Mutating a helical minibinder against a chemoreceptor zinc-binding protein

This site on the chemoreceptor zinc-binding protein from Pseudomonadota poses a problem of mixed chemistry. Its helices expose aromatic and aliphatic side chains among amides and charged groups, so a binder has to cover nonpolar patches while accommodating their polar neighbours.

Target sequence: MSAFFFQRINDHIQYLNRLQRALDKAEDFTCSTCHECKLGIWFDQEGKDEVTACGMDPQALAEPHTAFHDACFRALECRHAGDAAGERAAITEMYKHSNTLINLLMELDKAGQAKK

Starting binder, 93 residues: MSEEEEEEEEEEEEEEMRKKMLGKIIKRKIADLRWFEEWLDDLTEELGKEKKSGGASSKEIKELEEEIEEVAEHDEEVIEKLEEDLKELLELL

Folding the sequences together gives this model.
Amino acid sequence: MSAFFFQRINDHIQYLNRLQRALDKAEDFTCSTCHECKLGIWFDQEGKDEVTACGMDPQALAEPHTAFHDACFRALECRHAGDAAGERAAITEMYKHSNTLINLLMELDKAGQAKK
Amino acid sequence: MSEEEEEEEEEEEEEEMRKKMLGKIIKRKIADLRWFEEWLDDLTEELGKEKKSGGASSKEIKELEEEIEEVAEHDEEVIEKLEEDLKELLELL
Repeated sequence: MSAFFFQRINDHIQYLNRLQRALDKAEDFTCSTCHECKLGIWFDQEGKDEVTACGMDPQALAEPHTAFHDACFRALECRHAGDAAGERAAITEMYKHSNTLINLLMELDKAGQAKK
Repeated sequence: MSEEEEEEEEEEEEEEMRKKMLGKIIKRKIADLRWFEEWLDDLTEELGKEKKSGGASSKEIKELEEEIEEVAEHDEEVIEKLEEDLKELLELL
């Protein structure tokens, strides 16, 4: 059995947890773009066709994924600028898009299981 | 060493992997809810301050009320999905 989508959820949660710990401890963190993580690399190469085959619009997955990474950059930008309110708003957007992304990846995993 | 024994072992390993991943997803969603609920508390406090000050326009107050409603709806959606995930986990136990 391939657990590809659950592995991508795990990668995402680990990234988010590392970012959260860096923010909590005021440590440096290097954000990646949505094209540099394993999910993004897969999506850019072969993932659009695979998502379509599962019955999902690839853009429906791409939008929250891109928005998540953009919000990560904004949170760090706001922190570096001393903009605590902006940072909090960006972190809130991070978690909203992360939740959407996790739910979509779970849907893709279930669609792959049903075809087996 | 039979094919039936190998197939049974693979199914057990897959089920254990799914239990672990559902657990991680549930933990992440609980952490998200704590953040959203803290955000709602802060927005509600801000709204109260703006109403008392009398300096905020009715438009500004309405925008805050709309944001509070939007975040609360998201919080409810996360709770509903979390309940589904918990049910799925319990079916695997």

All structures and outcomes here are computed, and none has been measured.

At the start, the binder's first helix makes most of the contacts, running from target M1 and F6, past I13 and Y95, to R88. Its second helix meets target K96, N99, N103 and K110. Each mutant is built on the best design so far and compared with it.

1. Against the target, the M21->F mutant is predicted to perform on par with the starting design. Binder M21 rests against target F6, I9 and N10. The phenyl ring keeps F6 and N10 but trades I9 for Q7, so extra aromatic bulk seems to shift the contact without improving it. M21 stays.

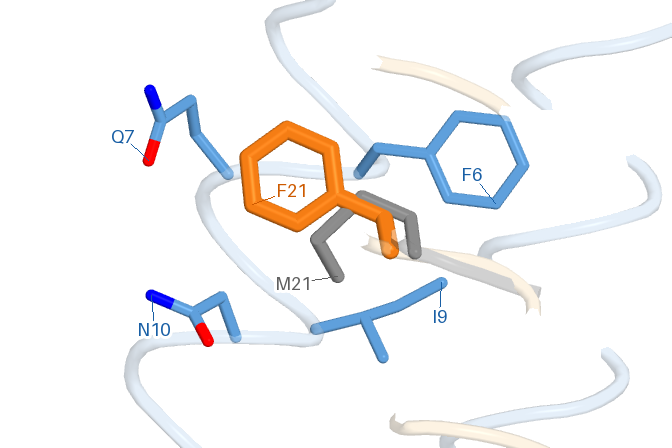
M21->F, with the old side chain in gray, the new one in orange, and target F6, Q7, I9 and N10 in blue. Here and below, any dashes link polar atoms that lie close in one sampled model; only those that persist from model to model count as bonds in the text.

2. Under M17->Y, R28->L and D42->Q, the modelled interaction is essentially unaffected. Binder Y17 lies against target A3, F6 and Q7 and hydrogen bonds to Q7. However, L28 gives up hydrogen bonds to target N17 and Q20, and Q42 replaces a salt bridge to target R88 with a hydrogen bond. Gains and losses may cancel, and none of the mutations is kept.

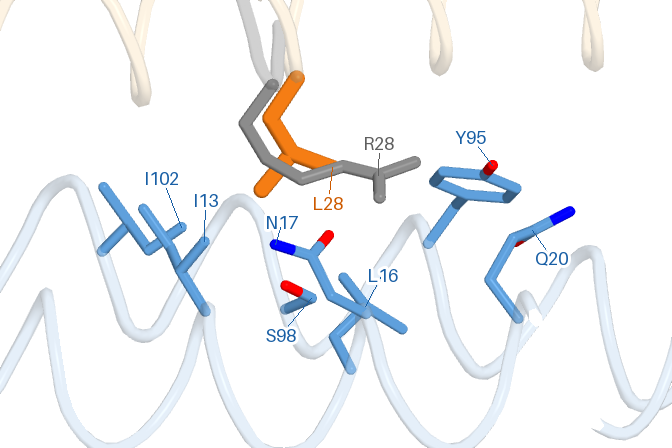
R28->L among target residues including I13, L16, N17 and Q20.

3. R28->Q pushes predicted binding neither up nor down. The arginine touches target I13 and L16 and hydrogen bonds to N17 and Q20, whereas the shorter glutamine reaches only I13. Those hydrogen bonds may be worth little, since water can also satisfy exposed amides. Binder R28 stays.

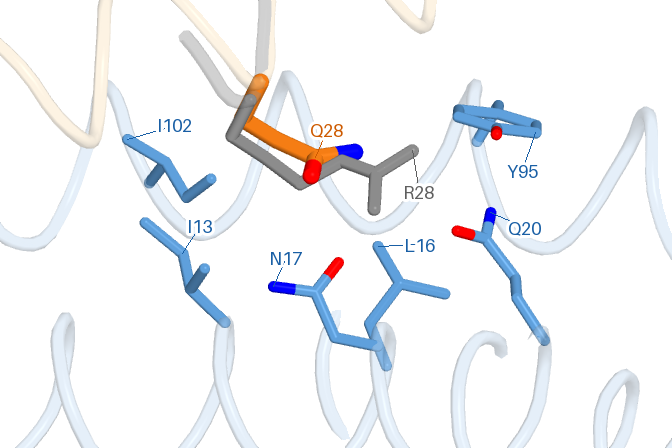
R28->Q near target I13, L16, N17 and Q20.

4. Given M21->V, computed binding rises. Valine meets the same target F6, I9 and N10 as methionine, perhaps with less flexibility to lose on binding. Elsewhere, binder E14 gains contact with target A3 and binder R18 hydrogen bonds to the backbone of target S2, while binder R28 leaves target I13 and N17 for Y95. The smaller residue may let the helix settle differently. V21 is carried forward.

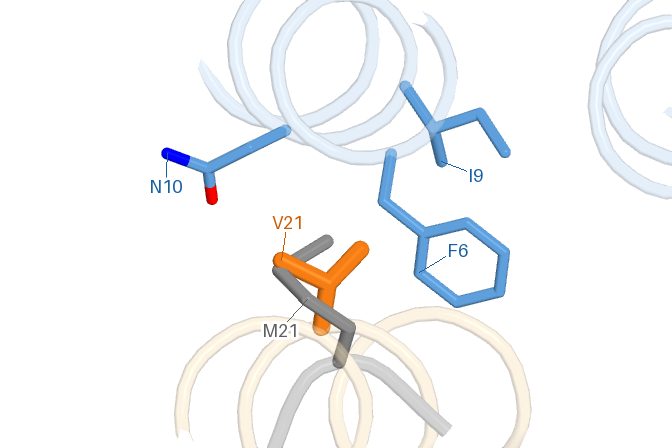
M21->V beside target F6, I9 and N10.

5. The mutant with V21->L, R28->I and D42->E is predicted to perform worse than the best design so far. Binder L21 still meets target F6, I9 and N10, I28 exchanges target Y95 for I13, and E42 retains the salt bridge to target R88. Binder E14 and R18 lose target A3 and Q113, respectively. Leucine may disturb the seating that valine allows, but its effect is not isolated. All three are dropped.

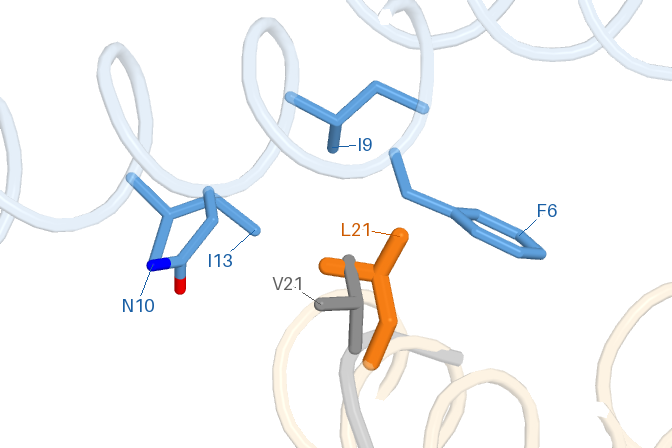
V21->L with target F6, I9, N10 and I13.

6. With D42->E alone, the interaction is expected to be about the same. Either carboxylate forms a salt bridge with target R88, so the extra methylene appears harmless. This points to position 21, position 28 or both as the source of the previous loss. D42 stays.

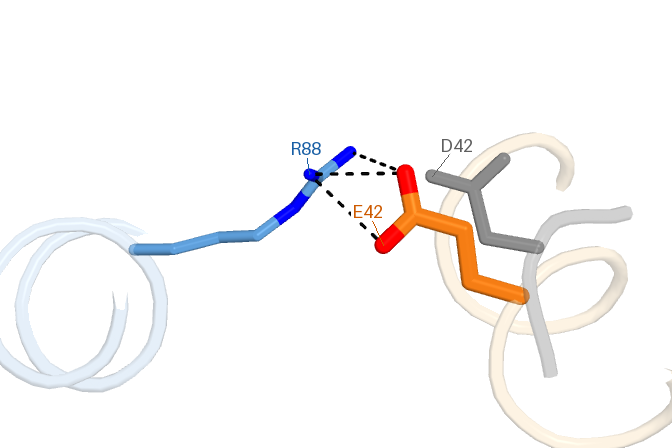
D42->E opposite target R88.

7. Together, D32->E, F36->L and E88->D push modelled binding downward. Binder F36 lies against target T92 and K96, while leucine finds no lasting contact. Binder E32 touches target Y95 and hydrogen bonds to N99, and binder D88 keeps the salt bridge to target K110. Losing the aromatic ring is the likeliest cause, though it is not tested alone. The mutant is discarded.

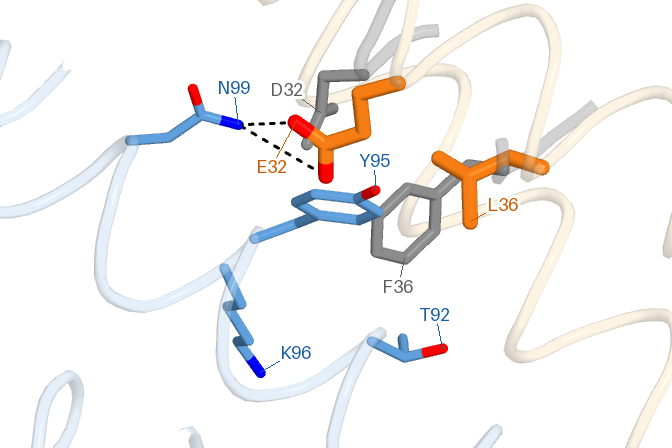
D32->E and F36->L with target T92, Y95, K96 and N99.

8. With K29->R, E70->D and I79->K, predicted binding rises. Binder K29 hydrogen bonds to target N103, whereas arginine's broader guanidinium group engages both N99 and N103. Binder D70 forms a salt bridge with target K96, despite the nearby negative charge of target E93. Position 79 makes no stable contact before or after. The new polar links plausibly outweigh a lost salt bridge between binder E88 and target K110, but no single mutation can be credited. All three are carried forward.

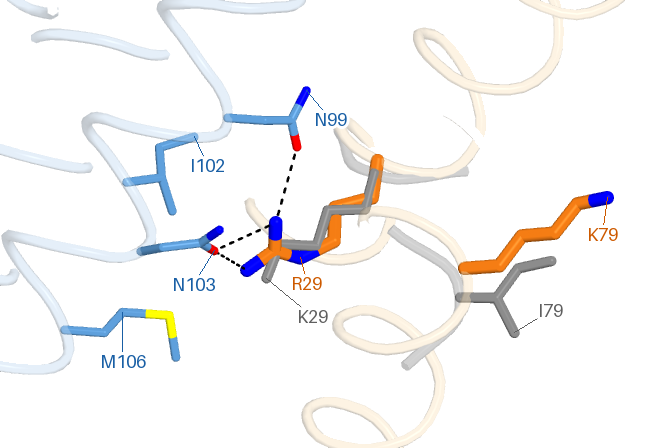
K29->R and I79->K, shown with target N99, I102, N103 and M106.

9. The W39->D mutant is computed to match the best design so far. Tryptophan covers target R88 and T92, and aspartate engages the same pair through a salt bridge and a hydrogen bond, respectively. Polar pairing apparently compensates for the lost ring surface. W39 stays.

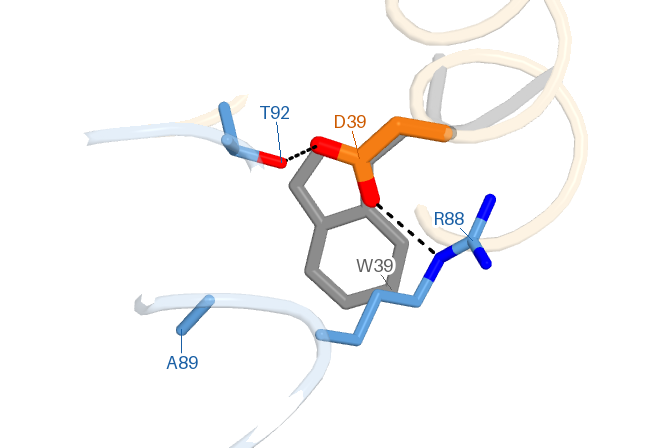
W39->D near target R88, A89 and T92.

10. Under V21->I, K81->P and E88->I, the modelled interaction is disfavoured. Binder I21 keeps valine's partners, P81 still touches target N103, and I88 loses a marginal contact with target M106. Binder F36 and D70 disengage from target K96, and binder D32 loses its hydrogen bond to target N99. Proline lacks a backbone NH and may distort the second helix, although the other mutations could contribute. None is kept.

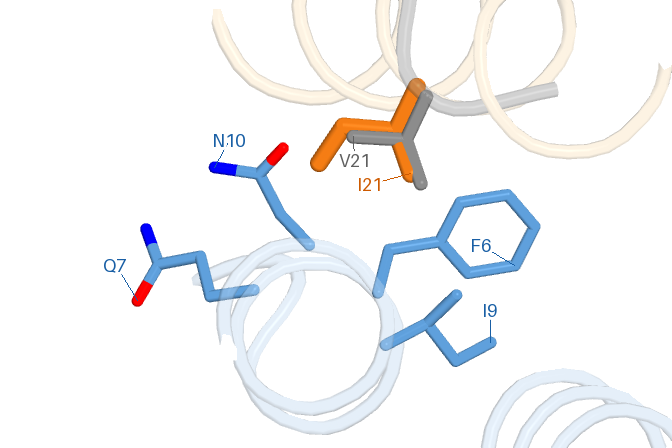
V21->I beside target F6, Q7, I9 and N10.

11. The combination of E10->Y, D42->E and D70->Y pushes predicted binding down. Binder Y10 makes no persistent contact, and E42 preserves the salt bridge to target R88. Binder Y70 hydrogen bonds to target E93 and touches K96, but cannot pair with its charge. Binder F36 also loses target K96, so weaker engagement of that lysine may explain the result. The mutant is set aside.

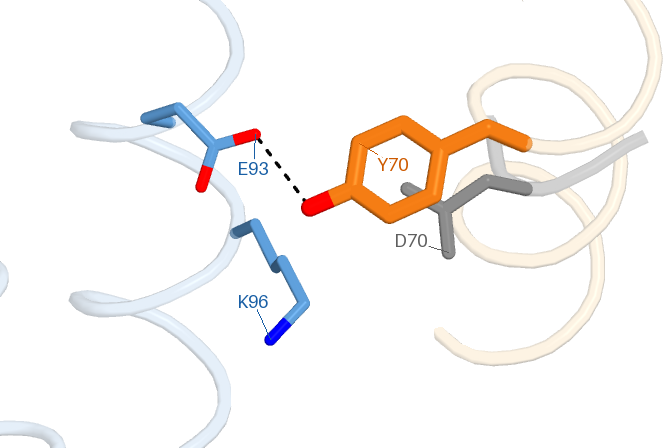
D70->Y with target E93 and K96.

12. Given E6->I, V21->I and D32->A, computed binding stays level. Binder I6 has no stable target contact, and I21 meets the same residues as valine. Binder A32 only grazes target Y95 and loses the hydrogen bond to N99, possibly offset by a new salt bridge from binder E67 to target K96. Isoleucine thus seems tolerable at 21, which casts more suspicion on the proline in mutant 10. Nothing is carried forward.

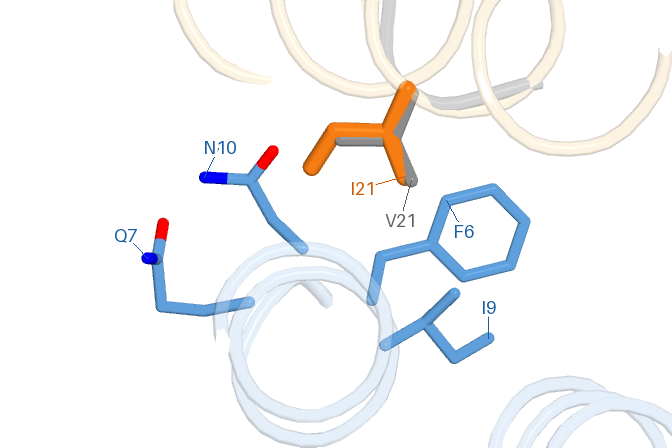
V21->I and the surrounding target F6, Q7, I9 and N10.

13. D42->E, now on the background containing R29, D70 and K79, is predicted to perform on par with the best design so far. The salt bridge to target R88 again survives, suggesting that the flexible arginine accommodates either length of acid. D42 stays.

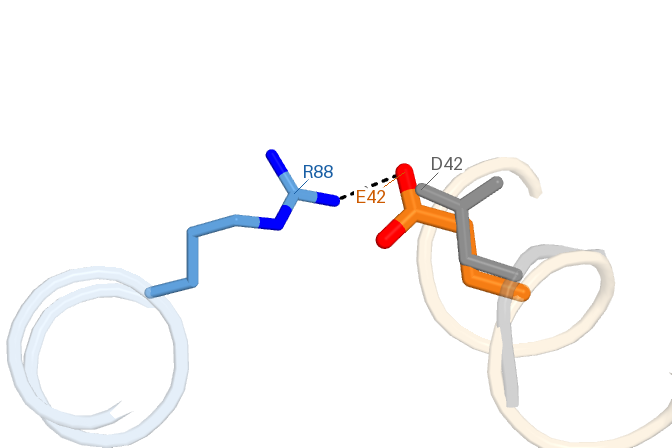
D42->E next to target R88.

14. With K24->E, F36->Y and E88->M, the interaction is expected to be less favourable. Binder E24 touches target I13 but loses the lysine's hydrogen bond to N10. Binder Y36 keeps target T92, Y95 and K96 and adds a hydrogen bond to the K96 backbone, while binder M88 meets target M106. Binder W39 and V78 lose target T92 and N99, respectively. The charge reversal or the added hydroxyl could be responsible, and the contacts do not settle it. All three are dropped.

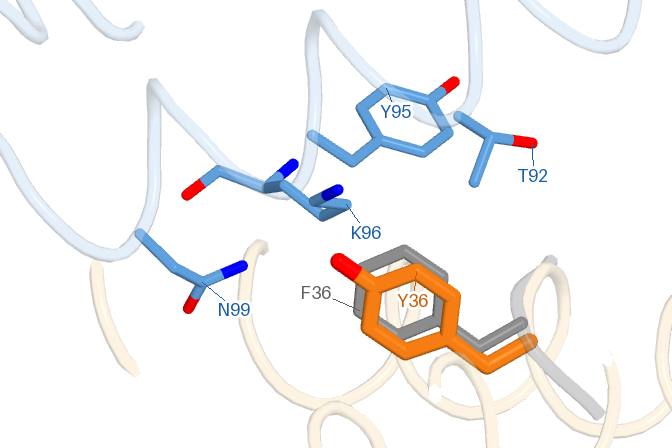
F36->Y among target T92, Y95, K96 and N99.

15. Introducing E14->Y, R18->Y and V78->M moves modelled binding downward. Binder Y14 spreads over target M1, S2, A3, D109 and Q113 and hydrogen bonds to D109, while binder M78 keeps target N99. Binder Y18 retains only target F6, giving up A3, Q113 and the salt bridge to D109. The bridge from binder D70 to target K96 also disappears, so the added surface may not repay the lost charge pairs. The mutant is discarded.

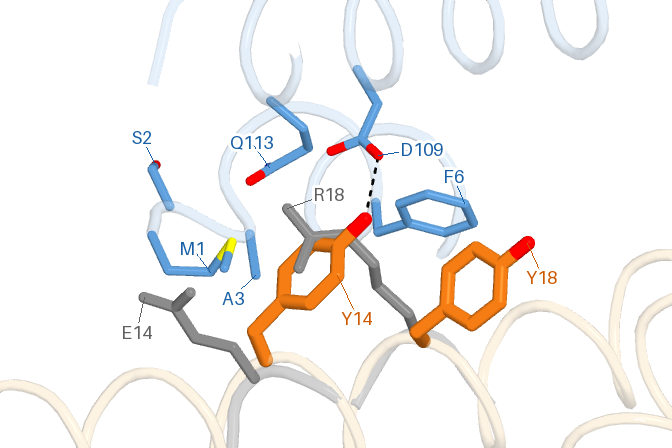
E14->Y and R18->Y with target M1, S2, A3, F6, D109 and Q113.

16. Given K81->S, predicted binding drops. The long lysine side chain lies against target N103, and serine replaces that contact with a hydrogen bond. Meanwhile, binder D32 loses its hydrogen bond to target N99, and binder E14 and F36 lose target S2 and K96, respectively. Serine is both short and a weak helix former, so it may support the interface less well. K81 stays.

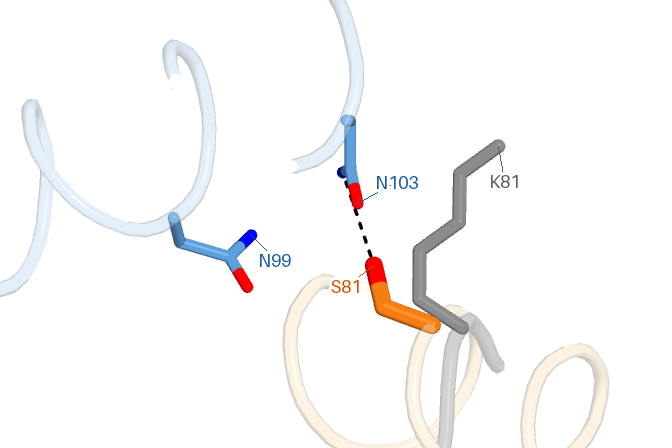
K81->S near target N99 and N103.

The best design overall is mutant 8, which carries M21->V, K29->R, E70->D and I79->K. It is predicted to bind far better than the start, and its interface is modelled with confidence.

Final sequence: MSEEEEEEEEEEEEEEMRKKVLGKIIKRRIADLRWFEEWLDDLTEELGKEKKSGGASSKEIKELEEEIEDVAEHDEEVKEKLEEDLKELLELL

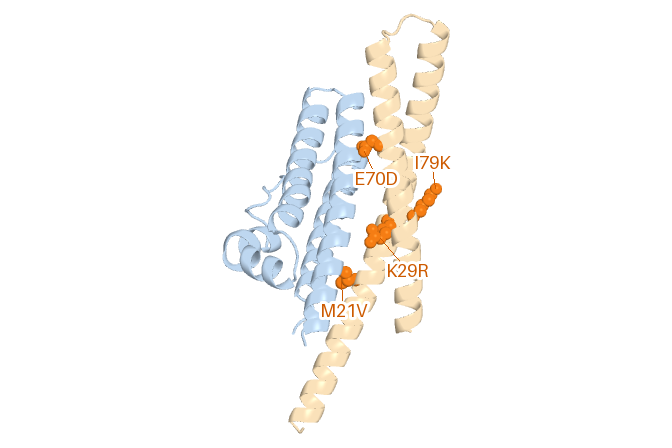
The final complex, with the target in pale blue, the binder in pale orange and side chains that differ from the start as orange spheres.

Against this target, the predictions favour a compact, beta-branched residue at binder position 21, facing target F6, I9 and N10. Valine there is the only improvement traced to a single mutation, and isoleucine appears tolerated. At binder 81, lysine beside target N103 is preferred to serine.

Evidence from combined mutations is less direct. It favours binder R18 paired with target D109, K24 bonded to target N10, R29 spanning target N99 and N103, F36 against target T92, Y95 and K96, and D70 paired with target K96. Binder I25 covers target I9, I102 and M106, and binder W35 covers target R88, I91 and Y95, but neither is tested by mutation. Binder positions 28, 32, 39 and 42 each accept some substitution without a predicted gain.

The predictions argue against proline or serine at 81, against removing the ring at 36, and against trading the salt bridges at 18 and 70 for tyrosine contacts.